The target is a PD-(D/E)XK endonuclease-like domain-containing protein from a Methanomicrobiales archaeon.

Target sequence: MQRVKQEFCELPFVITFNGKRVTGKIDRLCERGDGTWMVIDYKSEGVVPEEYALVAETYAVSMGIYVEAARQILPGKTVEGWLYFTETGEFWNAGT

Starting minibinder sequence: MNYELLIIKFPNFTLLIRLNPEKKTVAGVNAFIKKGASDEEYKKVYEIMEKVVDELEKELKKLQ

Predicted starting complex, target first:
């Protein structure tokens, strides 16, 4: 984990996404030293590196929801979505 | 986008409610729950969050 200025863990939210009310929780939302905010979703499954892109595609809708929830409380900030694969300790940029 | 904020403080959590003043709707809610909260406490907070959204939007629409 890079140096973090601020963070929120297990952050509950309710938002409207694609016309639907969605209730959820962001695993970790943290601000890096450069001012970029990261939404981090932990994956504790036995995922091997060659599967990372597929896992990111599988969870793309969920990540989009988490990123939107973060953007609503961080107006004007850069927000990035990331997966963290706990077994390997690797981060994967899941896009915006 | 500029939201109006409604902050409700409870002993063990705080709600930050974002209102869209132009549309008279609830744009969203976040809860900030004290560290170490149990799964049951989280469940109650989710229930409160959803109820707040439902009831507040209902009342806001009466003002349109």
């Amino acid at each position: 984990m890079q140096r973090v200025k601020q963070e929120f863990c297990e952050l509950p939210f309710v938002i409207t996404f694609n016309g639907k009310r969605v209730t959820g929780k962001i695993d970790r939302l943290c601000e890096r030293g450069d001012g970029t905010w990261m939404v981090i979703d932990y994956k504790s499954e036995g995922v091997v590196p060659e599967e990372y892109a597929l896992v990111a595609e599988t969870y793309a809708v969920s990540m989009g929801i988490y990123v939107e929830a973060a953007r609503q409380i961080l107006p004007g900030k850069t927000v990035e979505g990331w997966l963290y694969f706990t077994e390997t300790g690797e981060f994967w940029n899941a896009g915006t | 986008m500029n939201y109006e904020l409604l902050i409700i403080k409870f002993p063990n959590f705080t709600l930050l409610i974002r209102l869209n003043p132009e549309k008279k709707t609830v744009a969203g809610v976040n809860a900030f729950i004290k560290k170490g909260a149990s799964d049951e406490e989280y469940k109650k907070v989710y229930e409160i969050m959803e109820k707040v959204v439902d009831e507040l939007e209902k009342e806001l629409k009466k003002l349109q």

Nothing here was measured experimentally; all structures and effects on binding are computational predictions.

## Round 1: Y42Q

With Y42Q present, the binder's hold on the target is predicted to loosen. The mutation swaps an aromatic ring in the binder's helix for a flexible amide. Neither version docks in a way we can trust, so no contact explains the drop. The starting design remains the parent.

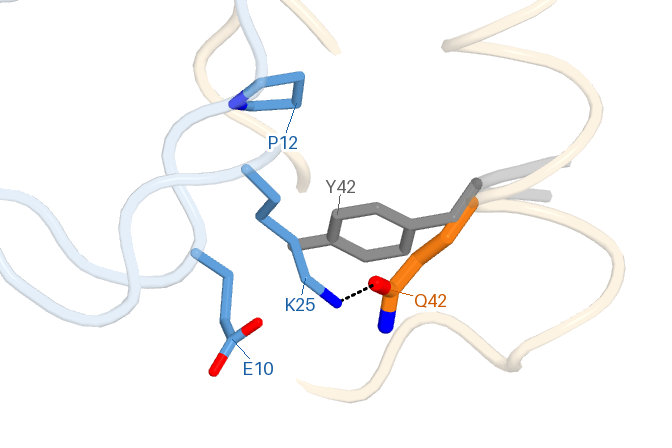
Y42Q near target E10, P12 and K25, with the old side chain in gray, the new one in orange and target residues in blue. Each close-up shows one of several predicted models, with close polar atoms joined by dashes; only those that persist from model to model count as bonds in the text.

## Round 2: Y42S

The bottom line on Y42S is poorer predicted binding. Serine keeps a hydroxyl but gives up the ring, and the placement is still uncertain. Both substitutions at 42 hint that the tyrosine's bulk is useful, and it stays.

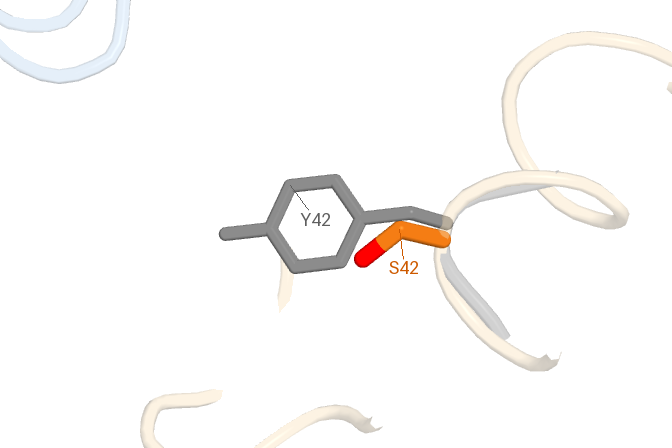
Y42S, with the old binder laid onto the new pose and no target residue close enough to draw.

## Round 3: A31V+Y46F+M49I

Incorporating A31V+Y46F+M49I is expected to reduce affinity. These mutations put branched side chains into the binder's third strand and helix, and take the hydroxyl off a helix tyrosine. With no reliable complex before or after, we cannot say which matters. None is kept.

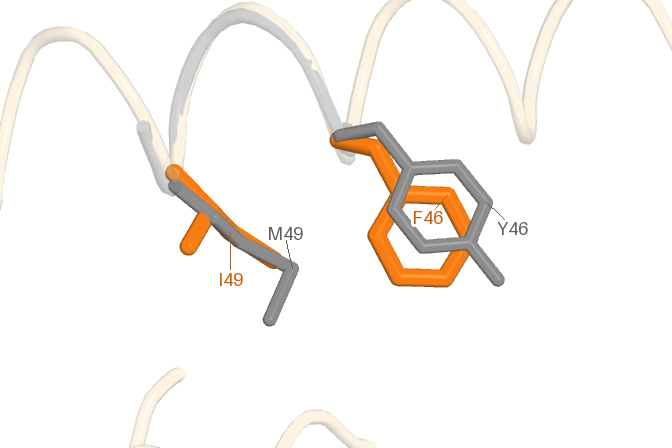
Y46F and M49I, with the old binder laid onto the new pose and no target residue near enough to show.

## Round 4: V53F

Introduced into the parent, V53F produces essentially no change in predicted binding. A larger hydrophobic group on the helix leaves the docking unresolved, so the parent keeps its valine.

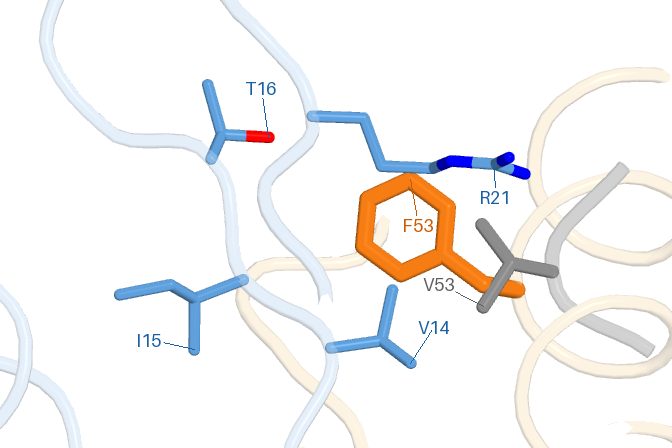
V53F with target V14, I15, T16 and R21.

## Round 5: N30A

With N30A, the binder ranks above the parent in predicted binding. For the first time the complex is well defined, with A30, on the third strand, resting against target L11 and I73. An amide is costly to bury among such hydrocarbon side chains, and a methyl group probably fits more comfortably.

We can now see the third strand pairing with a target strand through backbone hydrogen bonds, binder V29 to target V14 and binder A31 to target P12. This variant becomes the parent.

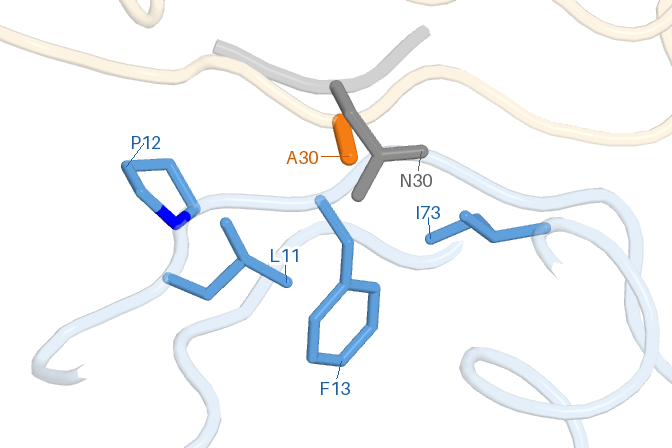
N30A with target L11, P12, F13 and I73.

## Round 6: Y3K+A31S+E50K

Once Y3K+A31S+E50K is in place, the modelled hold on the target loosens sharply. In the parent, Y3, in a loop near the N-terminus, lies against target Q72 and P75. Binder A31 both pairs with and packs against target P12, and E50 in the helix hydrogen-bonds to target T23.

The variant has no dependable binding mode. Reversing the charge at 50, close to target R21, is a plausible cause, but so is losing the ring at 3 or making 31 polar. All three are discarded.

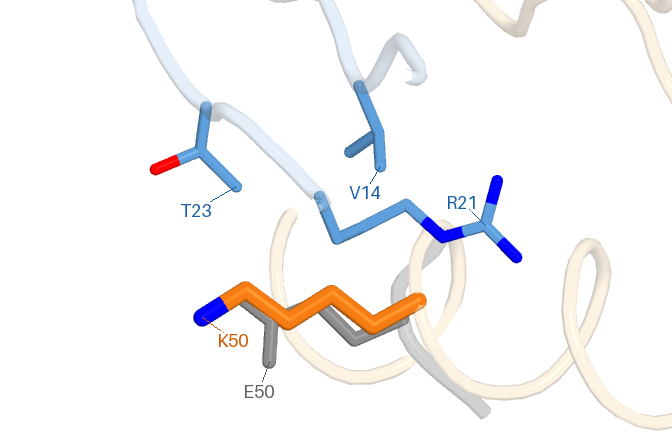
E50K with target V14, R21 and T23.

## Round 7: L16Y+R18F+V29N

The verdict on L16Y+R18F+V29N is much poorer predicted binding. On the parent's second strand, L16 only grazes target I73, while R18 hydrogen-bonds to the I73 backbone and leans on I73 and P75. Phenylalanine cannot donate that bond, and asparagine is a poorer strand former than the valine that pairs with target V14. Either could help explain why the docking becomes uncertain, as could the bulk at 16. The parent stands.

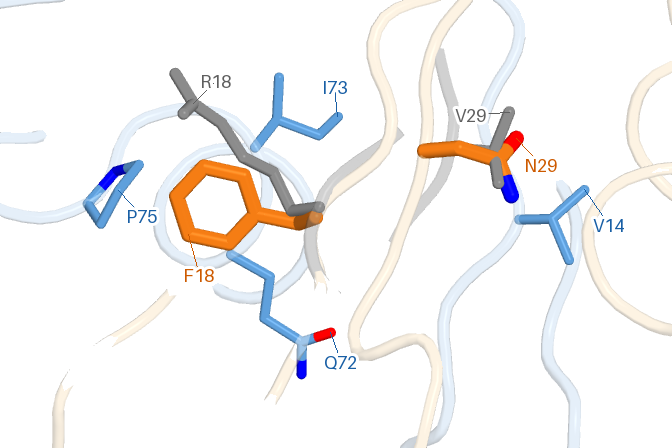
V29N and R18F with target V14, Q72, I73 and P75.

## Round 8: A27F

Adding A27F is predicted to cut affinity severely. A27, on the third strand, makes only glancing contact with target I15, T16 and Q72, and with phenylalanine the model no longer places the binder reliably. Light contact need not mean spare room, and the ring probably crowds the strand pairing. Alanine stays.

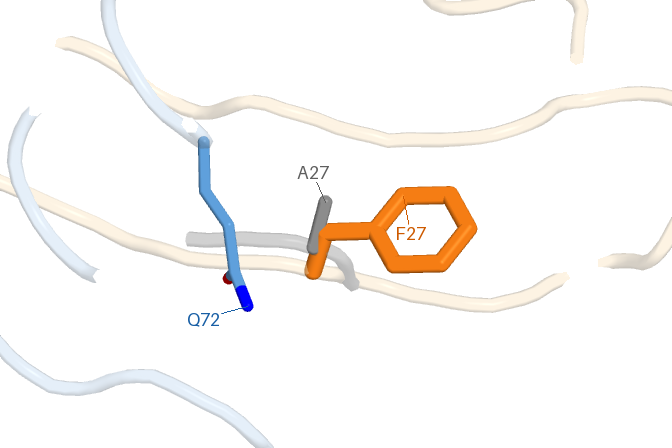
A27F with target Q72.

## Round 9: G28M

In the parent, G28M produces a large gain in predicted binding. The glycine barely reaches target V14 and I15, whereas methionine packs against I15 on the target's strand and Q72 and I73 on its helix. A flexible, nonpolar side chain seems to fill space that glycine leaves empty, and replacing glycine may also steady the third strand.

Nearby, binder R18 moves its backbone-directed hydrogen bond from target I73 to Q72 and now packs on Q72, while binder A30 loses touch with target L11. G28M is carried forward.

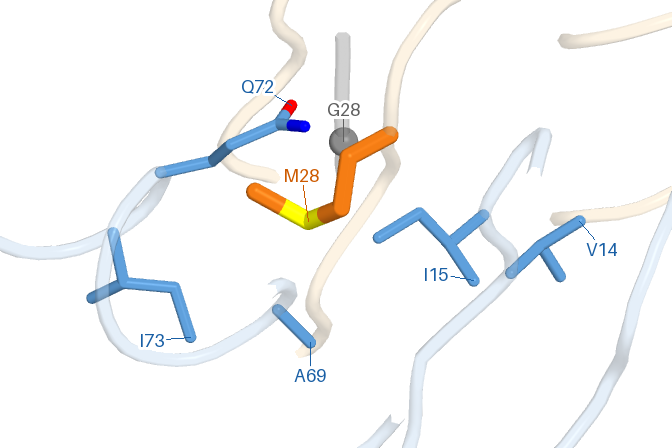
G28M with target V14, I15, A69, Q72 and I73.

## Round 10: F32I

With F32I, the binder falls far below the parent in predicted binding. F32, on the third strand, covers target F8 and L11, but isoleucine reaches only F8. Binder Y3 also comes away from target Q72. In this parent, the smaller side chain apparently leaves a hydrophobic patch underfilled, and the mutation is set aside.

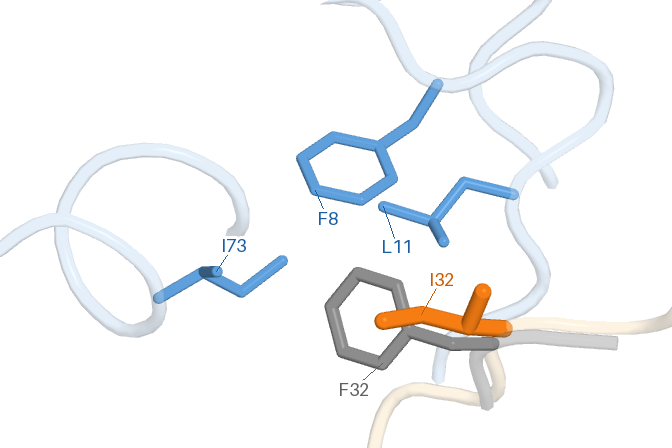
F32I with target F8, L11 and I73.

## Round 11: T25E

With T25E present, the predicted hold on the target stays about the same. Binder T25, early in the third strand, has no consistent partner, and glutamate merely brushes target T16. The position looks peripheral enough to tolerate a charge. The parent is unchanged.

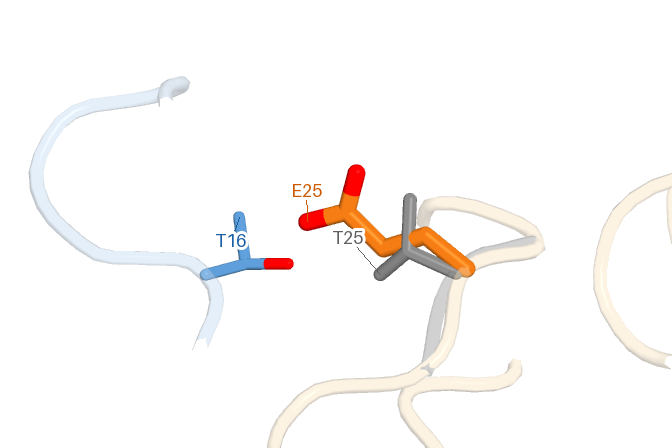
T25E with target T16.

## Round 12: R18T+F32I+I33L

The upshot of R18T+F32I+I33L is improved predicted binding. The short T18 keeps packing on target Q72 and hydrogen-bonds to it, giving up arginine's bond to the Q72 backbone and its contact with target P75. Binder I32 again reaches target F8 without L11, and L33, in the following loop, sits on target P12 as isoleucine did.

The surroundings shift too. Binder L5 and L16 now pack on target I73, and binder M28 extends to target A69. In exchange, binder A30 leaves I73, V53 leaves target V14, and V26 loses a backbone hydrogen bond to target T16.

Removing the long arginine may let the binder's sheet settle against the target helix, but neither R18T nor I33L is tested alone. F32I by itself was strongly unfavorable, so its companions either offset its cost or change its effect. All three enter the new parent.

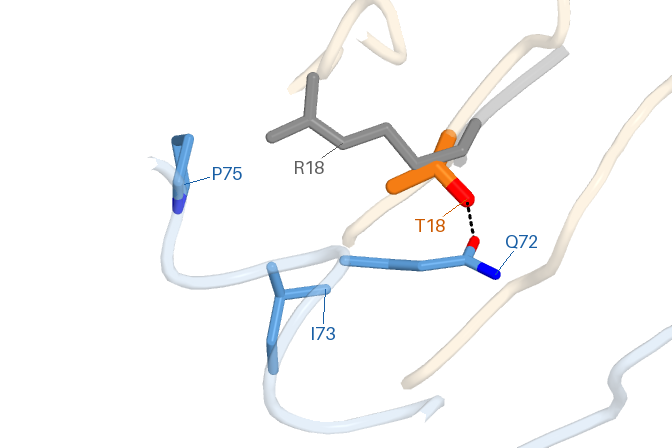
R18T with target Q72, I73 and P75.

## Round 13: M49Y

Incorporating M49Y is expected to reduce affinity greatly. From the binder's helix, M49 lies across target P12, F13 and V14, and with tyrosine no trustworthy complex emerges. Methionine can bend to follow that nonpolar surface, while a rigid ring with a hydroxyl probably cannot fit. M49 is retained.

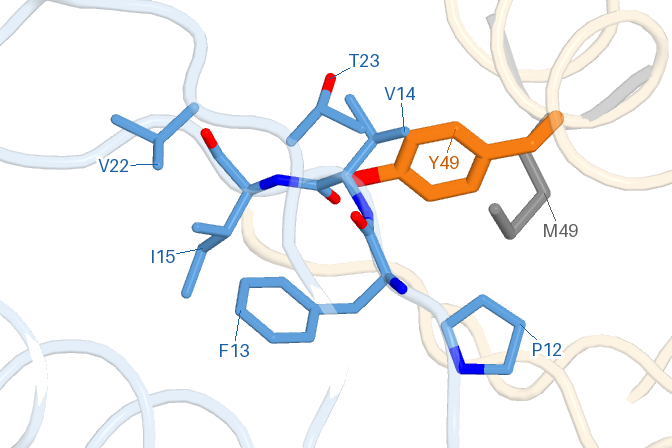
M49Y, with the variant laid onto the earlier design's pose, beside target P12, F13, V14, I15, V22 and T23.

## Round 14: L5Y

Introduced into the parent, L5Y produces a loss in predicted binding. Leucine on the first strand packs against target I73, whereas tyrosine rests on target P75 and hydrogen-bonds to the Q72 backbone. Binder V53 regains target V14, but binder A30 loses its contact with target F13. The new hydrogen bond apparently does not repay the lost hydrophobic packing, so leucine stays.

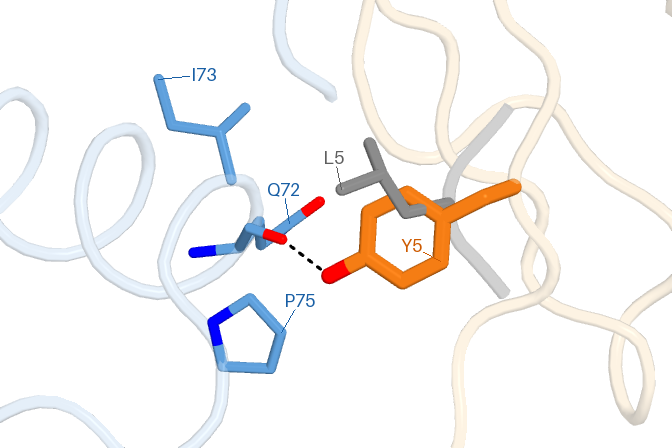
L5Y with target Q72, I73 and P75.

## Round 15: Y3E

With Y3E, the binder ranks far below the parent in modelled binding. Tyrosine packs on target Q72, which glutamate hardly reaches. Other contacts go with it: binder L5 on target I73, the hydrogen bond from binder T18 to Q72, and binder E50 on target V14. The ring seems to brace this end of the interface, and a negative charge near target E68 may add to the cost. Y3 is kept.

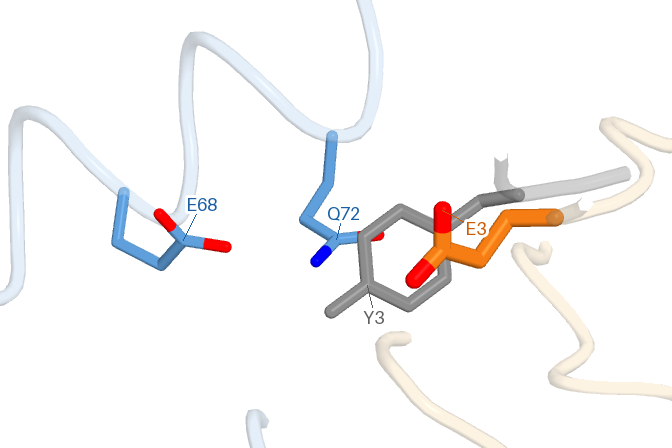
Y3E with target E68 and Q72.

## Round 16: V26Y

When V26Y is present, the binder's hold is predicted to loosen. Valine, on the third strand, only skims target T16, and tyrosine hydrogen-bonds to it. Binder Y3 also gains a hydrogen bond to target E68, binder E57 forms a salt bridge with target R21, and binder V53 picks up target V14.

However, binder M28 comes off target I73 and binder E50 comes off V14. The packing lost, particularly at M28, may be worth more than the polar contacts gained. The parent stands.

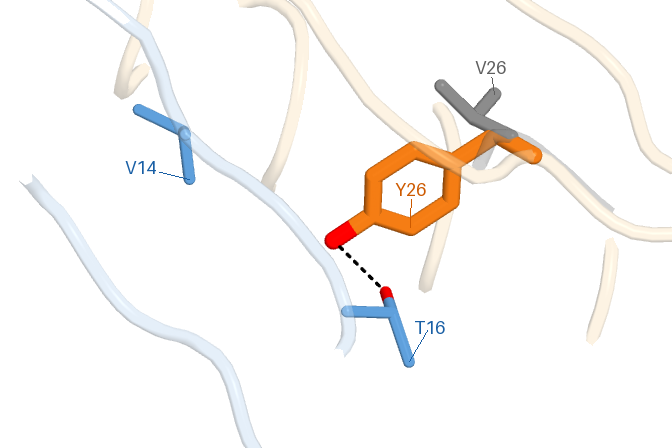
V26Y with target V14 and T16.

## Round 17: Y3T+L33E+M49I

The bottom line on Y3T+L33E+M49I is far poorer predicted binding. Binder T3 touches target P75 in place of Q72, E33 gives up leucine's packing on target P12, and I49 keeps target P12 and V14 but misses F13.

Binder T18 shifts toward target I73 and P75, trading its Q72 hydrogen bond for one to the I73 backbone. Binder L5 loses I73, and binder A27 loses its backbone pairing with target T16. Each mutation removes nonpolar surface or reach, so we cannot single one out, and none is carried forward.

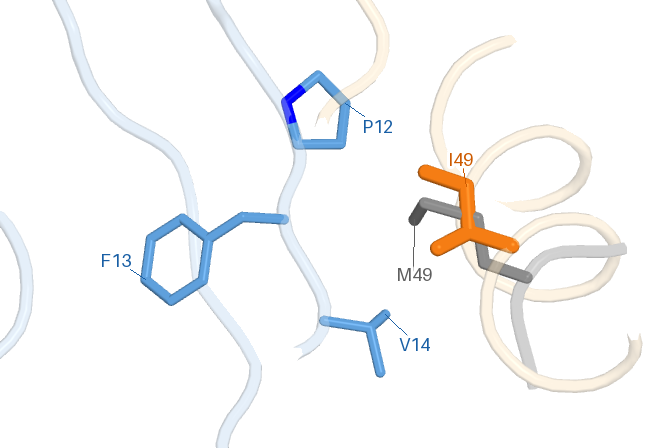
M49I with target P12, F13 and V14.

## Round 18: D54E

Incorporating D54E is predicted to leave affinity roughly unaltered. D54, in the helix, forms a salt bridge with target R21, while the longer glutamate finds no steady partner. Binder E50 also loses its own bridge to R21, its hydrogen bond to target T23 and its packing on target V14. The contacts do not explain so small an effect, though exposed salt bridges often contribute little. The parent keeps D54.

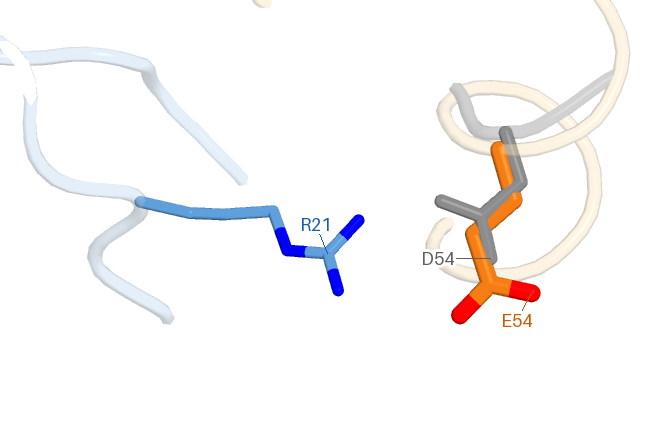
D54E with target R21.

## What this target wants from a binder

The best design is the parent from round 12. It carries R18T+G28M+N30A+F32I+I33L, has a confidently modelled interface, and is predicted to bind far better than the start.

Final sequence: MNYELLIIKFPNFTLLITLNPEKKTVAMVAAILKKGASDEEYKKVYEIMEKVVDELEKELKKLQ

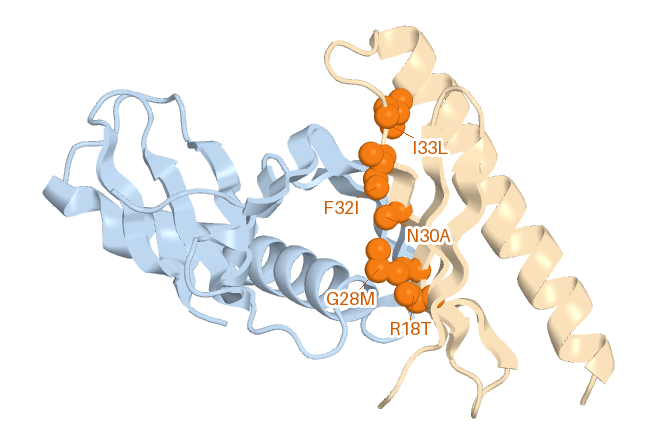
The final complex, with the target in pale blue, the binder in pale orange and side chains that differ from the start as orange spheres.

The predictions favor a binder that pairs with the target's strand, using the backbones of A27, V29 and A31 against target T16, V14 and P12. Along that binder strand, they favor small nonpolar residues at 27 and 30 and a long, flexible one at 28, where methionine reaches target I15, A69, Q72 and I73. Binder 32 and 33 supply hydrophobic cover for target F8 and P12, though isoleucine at 32 is supported only together with R18T+I33L.

Against the target helix, the favored arrangement has binder Y3 and T18 on Q72, and binder L5 and L16 on I73. On the binder's own helix, M49 spans target P12 to V14. Binder Y42 and Y46 pack on P12 and hydrogen-bond to the backbones of target E10 and G24, respectively. Binder E50, V53 and D54 meet target R21, although the salt bridges there appear dispensable.

The predictions argue against aromatic rings at binder 5, 26, 27 and 49, an amide at 30, and giving up the tyrosines at 3 and 42. Where a mutation trades close hydrophobic packing for new polar contacts, they favor keeping the packing.